Binder replacements against an archaeal Maf-like protein

An arginine on a target loop, with an aspartate right beside it, formed a charged landmark in an otherwise largely hydrophobic site. The target was a Maf-like protein, or possibly one domain of it, from a Candidatus Lokiarchaeota archaeon, and the starting design was an 80-residue minibinder. All structures and binding effects here were model predictions, and experiments might show something different.

Target sequence: MLANEEKGTIIIAADTIVELNGEIIGKAQNEAEAFKMLKILVNSSHNLITGIALTEIGDTKVVIDYDITVVTILDLSDDDIWNYIRIGEWKGRAGAYSSRDRASLFIKEIQGSPSNVIGLPMQKIFEILKKEFSLNLFEC

Starting binder sequence: MLDASREILRSRVPYVSPSPGTVVVALFWRDEDGEEYVVRYDVPKSDLSDAVDKGDEAQEEAQELEAGLEDAALILAIRR

Backbone model:
């Protein structure tokens, strides 16, 4: 049973996938899988799709939405891809890359929410909190 | 995906309740053996713009643990 002090808390859950040409590109379990995933993504544009769900504790209402960011990756040689993989930033990340640090070396373009690149689309969250929960994040 | 997000919200509430004056940013995930993990950051409400950076830091910390990352979910909790 939830304590009364938890009422009025809004919970936002976000889950991000990488999608290219109708296929979902998941998380690599080893370096060989990471290489295959990156080979698909280089020299092309793919979608970062984040599903979000928002609810307030003590309420049965759930607001569901999504945000899409398009990421374009440079054409990388096989050696470039292997050198990135050896760094280890592919682990646990959909599409076998992390948007921070060394990915800045090969991300050519981002169309959409900059915060959704990390998996937390703050502009979408801001809009929903204001419209559906009467909460303006500028007034916190 | 959407149904999974809803279930995550209900099952994770006790672990993400904010302290007064803060926002919680947390990453939940499961390793290949089904063991559940959480990384939680409390961010002052005055620094809400920092929430995205903390979400990224949570993902980096999970990567450094080198546990398998299954069913990962990023959570933001805000108290009115």
């Amino acid at each position: 049973m939830l304590a009364n002090e938890e009422k009025g808390t809004i919970i936002i859950a976000a889950d991000t996938i990488v999608e290219l040409n109708g296929e979902i590109i998941g998380k690599a379990q080893n370096e060989a899988e990471a290489f295959k995933m990156l080979k698909i993504l280089v020299n092309s544009s793919h979608n970062l799709i984040t599903g979000i769900a928002l609810t307030e504790i003590g309420d049965t209402k759930v607001v569901i939405d999504y945000d899409i960011t398009v990421v374009t990756i440079l054409d990388l040689s096989d050696d470039d891809i292997w050198n990135y993989i050896r760094i280890g930033e592919w682990k646990g990340r959909a599409g076998a890359y992390s948007s921070r640090d060394r990915a800045s070396l090969f991300i050519k373009e981002i169309q959409g929410s900059p915060s959704n690149v990390i998996g937390l689309p703050m502009q979408k969250i801001f809009e929903i909190l204001k419209k559906e929960f009467s909460l303006n994040l500028f007034e916190c | 995906m959407l149904d999974a997000s809803r279930e995550i919200l209900r099952s994770r509430v006790p672990y993400v309740s904010p302290s007064p004056g803060t926002v919680v940013v947390a990453l939940f995930w499961r390793d290949e053996d089904g063991e559940e993990y959480v990384v939680r950051y409390d961010v002052p409400k005055s620094d809400l713009s920092d929430a995205v950076d903390k979400g990224d830091e949570a993902q980096e910390e999970a990567q450094e643990l080198e546990a398998g990352l299954e069913d990962a979910a990023l959570i933001l909790a805000i108290r009115r």

The binder's second helix met that arginine, R100, and its first helix lay across the target's sheet. Its third strand paired with the target's backbone from G8 to A14. Each candidate was compared with the template, the best design up to that point.

V13R and L74N altered a valine packed on target I57 and a leucine that touched target L120 and paired with the backbone of target A14. The candidate scored far below the template, with no reliable placement on the target. Either polar side chain could have spoiled a hydrophobic contact.

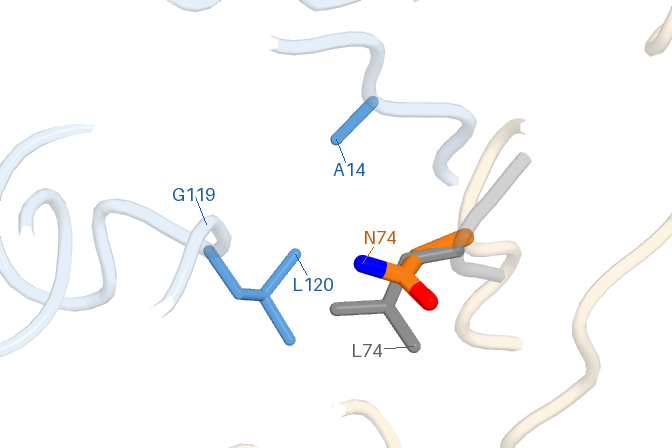
L74N near target A14, G119 and L120, with the old side chain gray, the new one orange and target residues blue. These views use one predicted model apiece and draw its polar contacts as dashes; the text goes by what most predictions agree on, which may be fewer bonds.

E36L changed a residue without steady target contact, and L48I a leucine resting on target L137. Predicted affinity held level, and the template stayed. L36 made no lasting contact either, while I48 only grazed target M122 and L137, suggesting some latitude there.

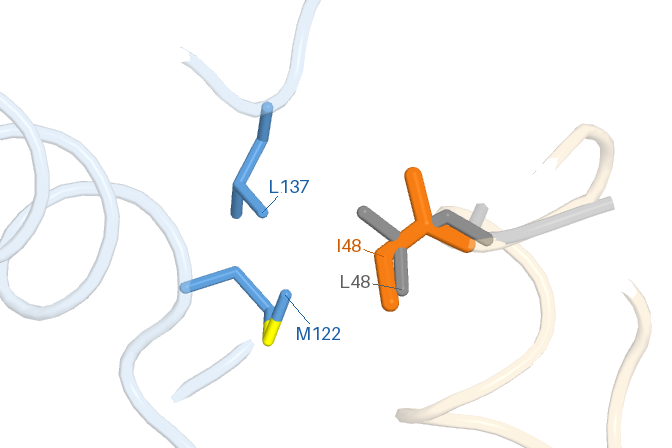
L48I beside target M122 and L137.

A73I and L76W lay on the third strand, where A73 brushed target A14 and L76 paired with target I12, packing on it and on M122. The ranking barely moved, so neither was kept. I73 reached target A13, and W76 added target L120 to the leucine's contacts. There was apparently room for a larger hydrophobic group.

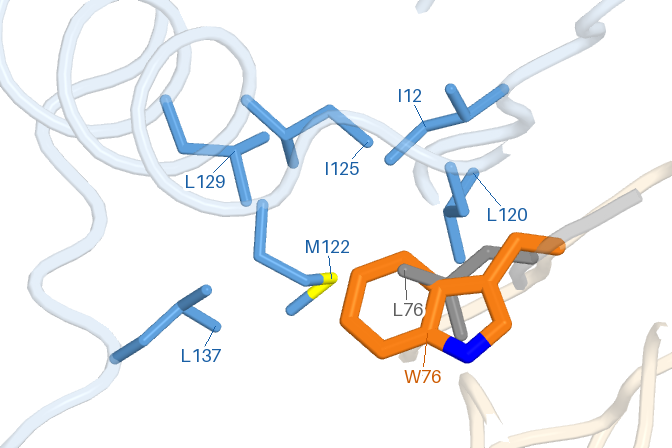
L76W among target I12, L120, M122, I125, L129 and L137.

R6H replaced an arginine lying on target V62, and L74A shortened the leucine against target L120. The calculation strongly disfavored the pair and could not dock it with confidence. Alanine can still form backbone hydrogen bonds, so lost side-chain packing was a plausible cause, though R6H may have contributed.

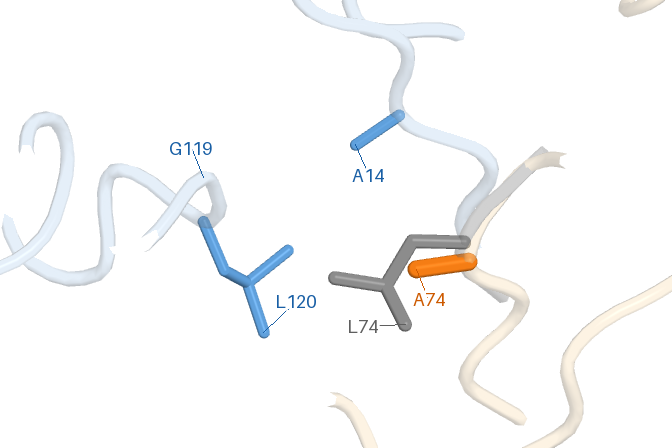
L74A near target A14, G119 and L120.

M1L changed a methionine on target I17 and G51, while Q63M changed a glutamine that touched target K91 and hydrogen-bonded to the target's G88 backbone. The candidate scored alongside the template and was set aside. L1 added target D15, and M63 kept the packing without the hydrogen bond, which therefore seemed dispensable.

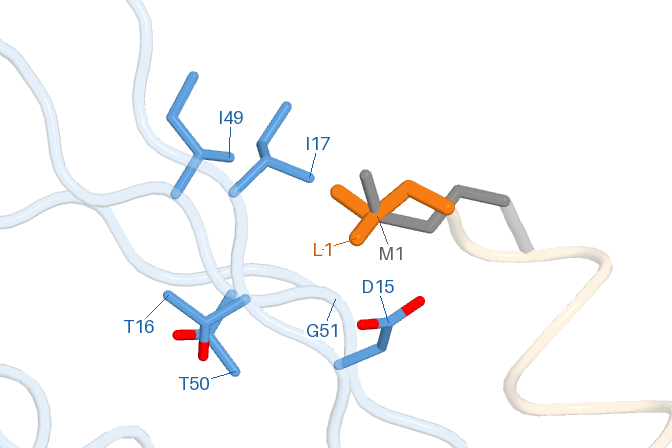
M1L near target D15, I17 and G51.

L76K put a charge where leucine packed on target I12 and M122. R80V removed an arginine that formed a salt bridge with target E56 and hydrogen-bonded to the target backbone at G8 and F133. Predicted affinity fell sharply, and the binding position became uncertain. Burying a lysine and losing the salt bridge were both possible costs.

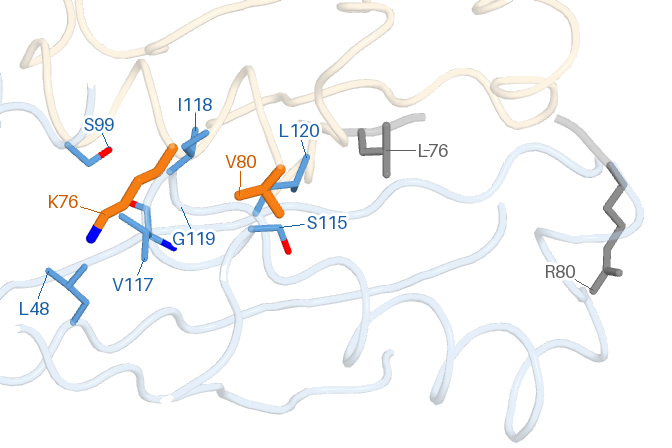
R80V and L76K overlaid on the template's pose, with target S115, I118 and L120 among the residues drawn.

S17L and Q59M replaced hydrogen-bonding residues: S17 bonded to target E6, and Q59 to target R93 and the I118 backbone. This candidate ranked higher and became the template. L17 now packed on E6 and M59 on R93. The carbon portions of those charged target side chains may have suited nonpolar partners, though neither replacement was tested alone.

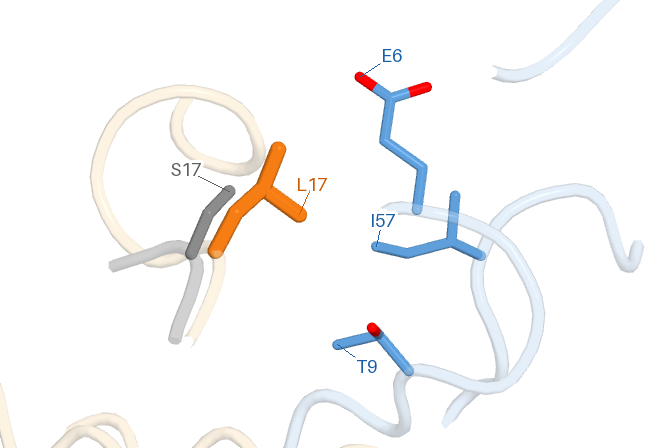
S17L beside target E6, T9 and I57.

V52P changed a valine on target S115, I118 and M122, and M59H the new methionine on target R93. Predicted affinity rose, and both were carried forward. P52 kept the valine's contacts and added target L120, while H59 still packed on R93. Proline's compact ring may have fitted the patch more closely, but the gain belonged to the pair.

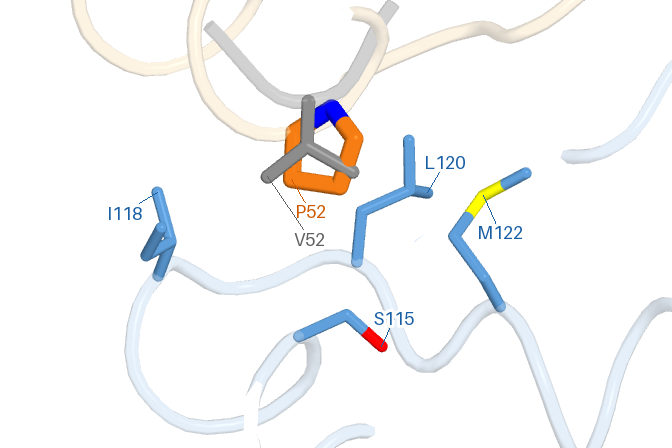
V52P against target S115, I118, L120 and M122.

L9V trimmed a leucine spanning target I11, A53 and T55, and L74N again replaced the leucine on target L120. The candidate ranked much lower, without a dependable complex. L74N had now failed with different partners, pointing toward a need for hydrophobic bulk at 74 and leaving L9V unresolved.

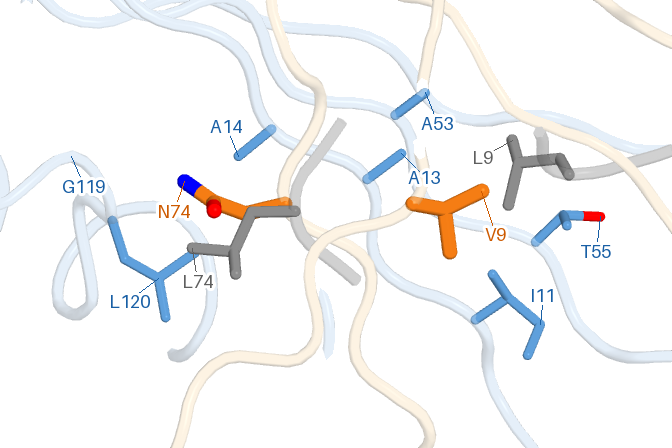
L74N and L9V with target I11, A14, A53, T55 and L120.

P18A removed a proline resting on target T9, and E60S a glutamate close to the like charge of target D101. The pair was heavily disfavored by the calculation, which found no convincing arrangement. Relieving repulsion should have helped, so a loosened loop or weaker attraction to nearby target R100 may have outweighed it.

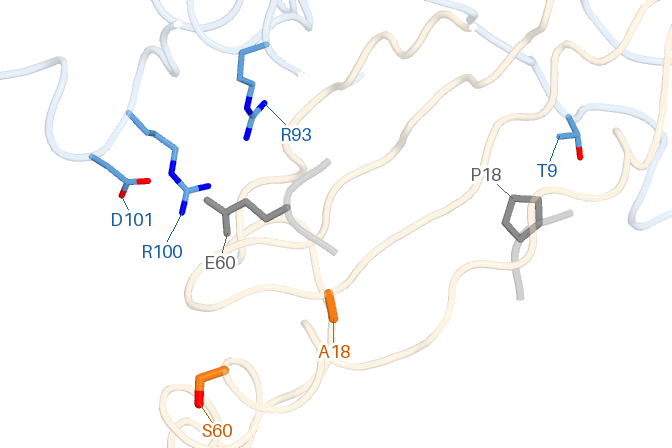
E60S and P18A overlaid on the template's pose, with target T9, R93, R100 and D101.

S5Q lengthened a serine that skimmed the target around A13 and G51, and L48F enlarged the leucine on target M122 and L137. Predicted affinity was essentially unchanged, and the template remained. Q5 found no steady partner. F48 kept the leucine's contacts, but binder L76 lost target M122, so the ring may merely have redistributed packing.

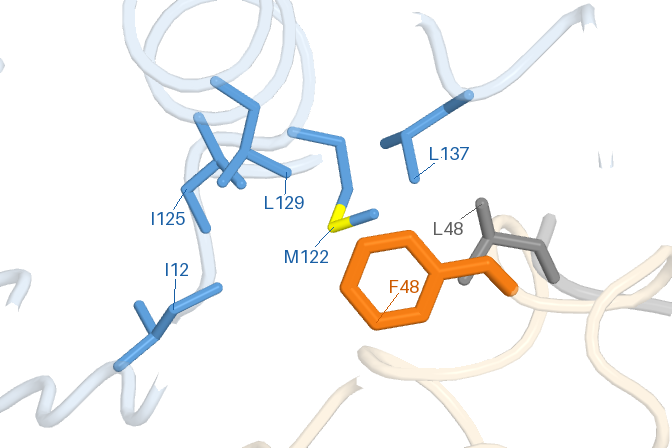
L48F among target I12, M122, I125, L129 and L137.

S5R changed the same lightly touching serine, and R79A an arginine packed on target E5. The candidate tied roughly with the template and was not adopted. R5 packed on target A13 and D15 and hydrogen-bonded to the G51 backbone, while A79 barely reached the target. Gains and losses may have cancelled.

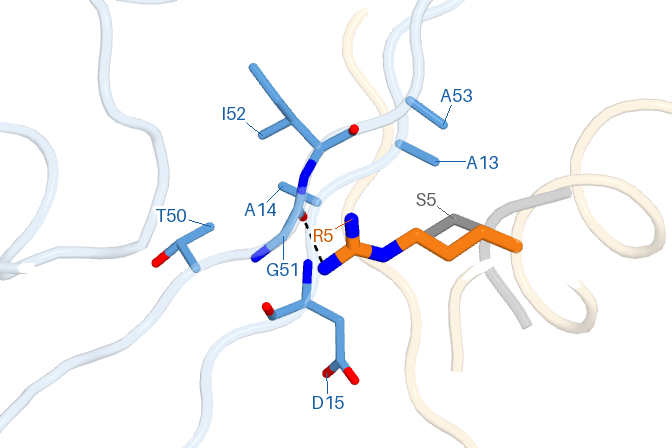
R5 of the S5R replacement near target A13, D15 and G51.

V13T altered the valine on target I57, and L74I the leucine on target L120. The calculation showed no clear preference, leaving the template in place. Both contacts survived, as did the pairing with target A14. Unlike asparagine or alanine, isoleucine preserved hydrophobic bulk at 74, which probably explained the tolerance.

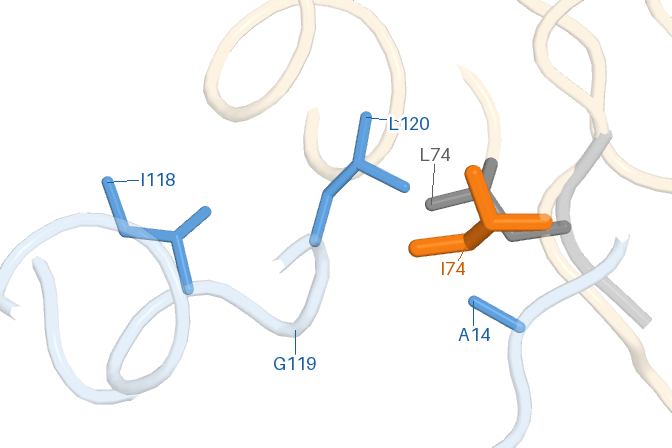
L74I beside target A14, I118, G119 and L120.

L2M replaced a leucine on target G51 and I64, and P52Q the proline against target S115, I118, L120 and M122. The candidate scored far below the template. M2 retained only I64, and Q52 lost I118 but hydrogen-bonded to the target backbone at S115 and L120. Those bonds may not have repaid the cost of burying an amide, although L2M could have shared responsibility.

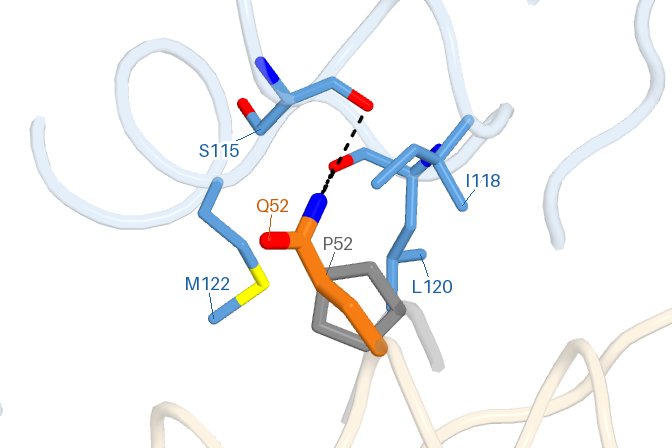
P52Q against target S115, I118, L120 and M122.

S5V revisited the serine near target A13, and V16P changed a valine that grazed target I11. The candidate ranked about level and was dropped. V5 packed broadly, from target A13 to D15 and G51 to A53, but P16 had no steady contact and binder V13 lost target I57. Those losses perhaps offset the added packing.

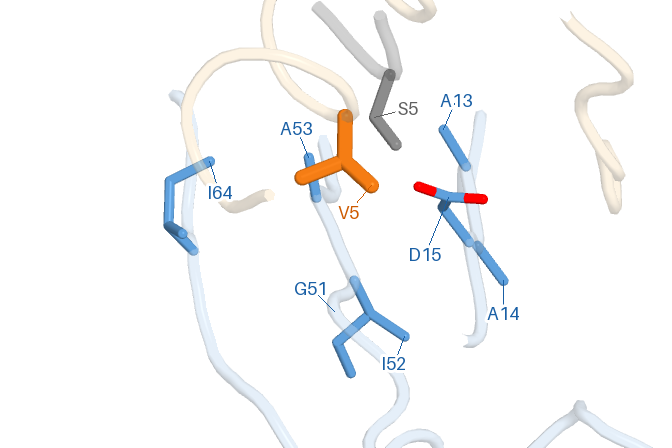
S5V near target A13, A14, D15, G51, I52 and A53.

R6Q changed an arginine that by then only brushed target I64, and L76G stripped away the side chain on target I12 and M122. Predicted affinity dropped steeply, with no trustworthy pose. Glycine probably left a cavity and made the strand more flexible, consistent with tryptophan being tolerated at 76 when lysine apparently was not.

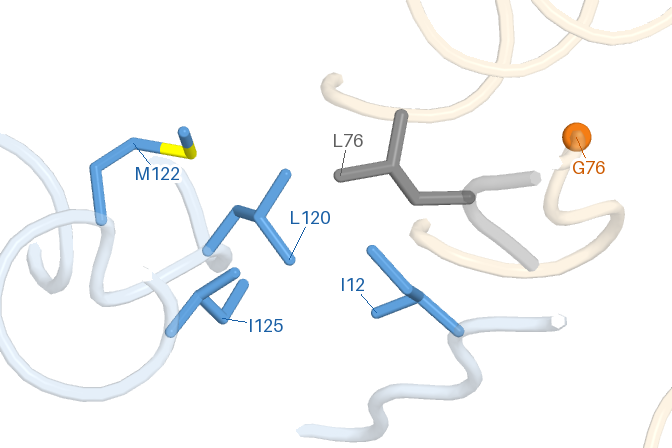
L76G near target I12, L120, M122 and I125.

E60W replaced the glutamate near target D101, and I78Y an isoleucine that paired with target I10 and packed on I12. The candidate ranked far lower and could not be placed reliably. Tyrosine may have crowded the strand pairing, but this was also another failure in which E60 had been removed.

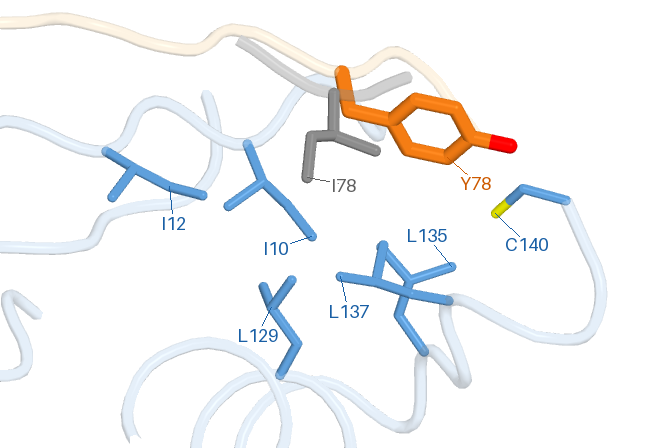
I78Y among target I10, I12, L129, L135, L137 and C140.

A67P and G68N changed loop residues with no steady target contact. The calculation favored this candidate, and it became the template. Neither new residue gained a lasting contact, but binder D53 formed a salt bridge with target R100 while some packing elsewhere was lost. The contacts did not clearly explain the gain; a stiffer loop was one possibility.

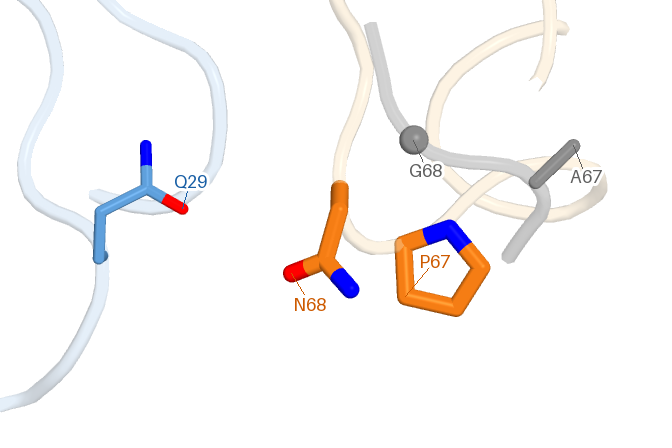
G68N and A67P with target Q29.

That design was the best overall. It carried S17L, V52P, Q59H, A67P and G68N, and it scored far above the start, with a confidently predicted interface.

Final binder sequence: MLDASREILRSRVPYVLPSPGTVVVALFWRDEDGEEYVVRYDVPKSDLSDAPDKGDEAHEEAQELEPNLEDAALILAIRR

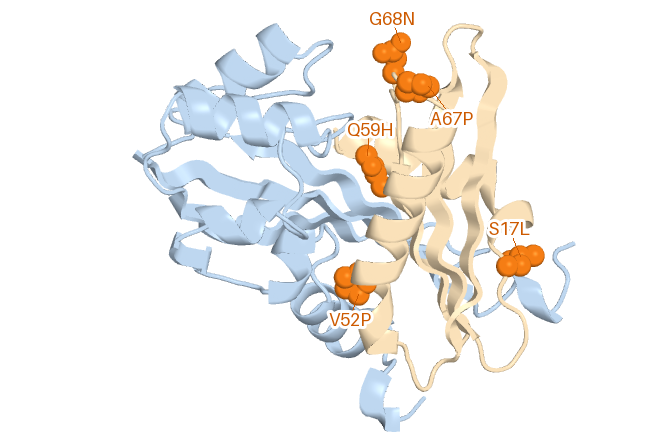
The final complex, with the target pale blue, the binder pale orange and side chains differing from the start as orange spheres.

The predictions favored a binder strand paired with target G8, I10, I12 and A14, with substantial hydrophobic side chains alongside: leucine or isoleucine at 74, leucine or tryptophan at 76, and isoleucine retained at 78. Binder R80 capped that strand with a salt bridge to target E56, and binder L9 covered target I11, A53 and T55. The target patch around I118, L120 and M122 suited a compact nonpolar residue at binder 52, with proline in the best design, while binder 48 accepted several hydrophobic shapes. At the charged edge, the favored design set D53 and D56 against target R100, H59 against target R93, and L17 against target E6.

The calculations argued against small or polar residues at binder 74 and 76, and more tentatively against glutamine at 52, tyrosine at 78, or removing P18, E60 or R80. Because replacements always came in pairs, these remained inferences. Extra contacts at binder 1, 5 and 73 brought no predicted gain in the candidates that made them.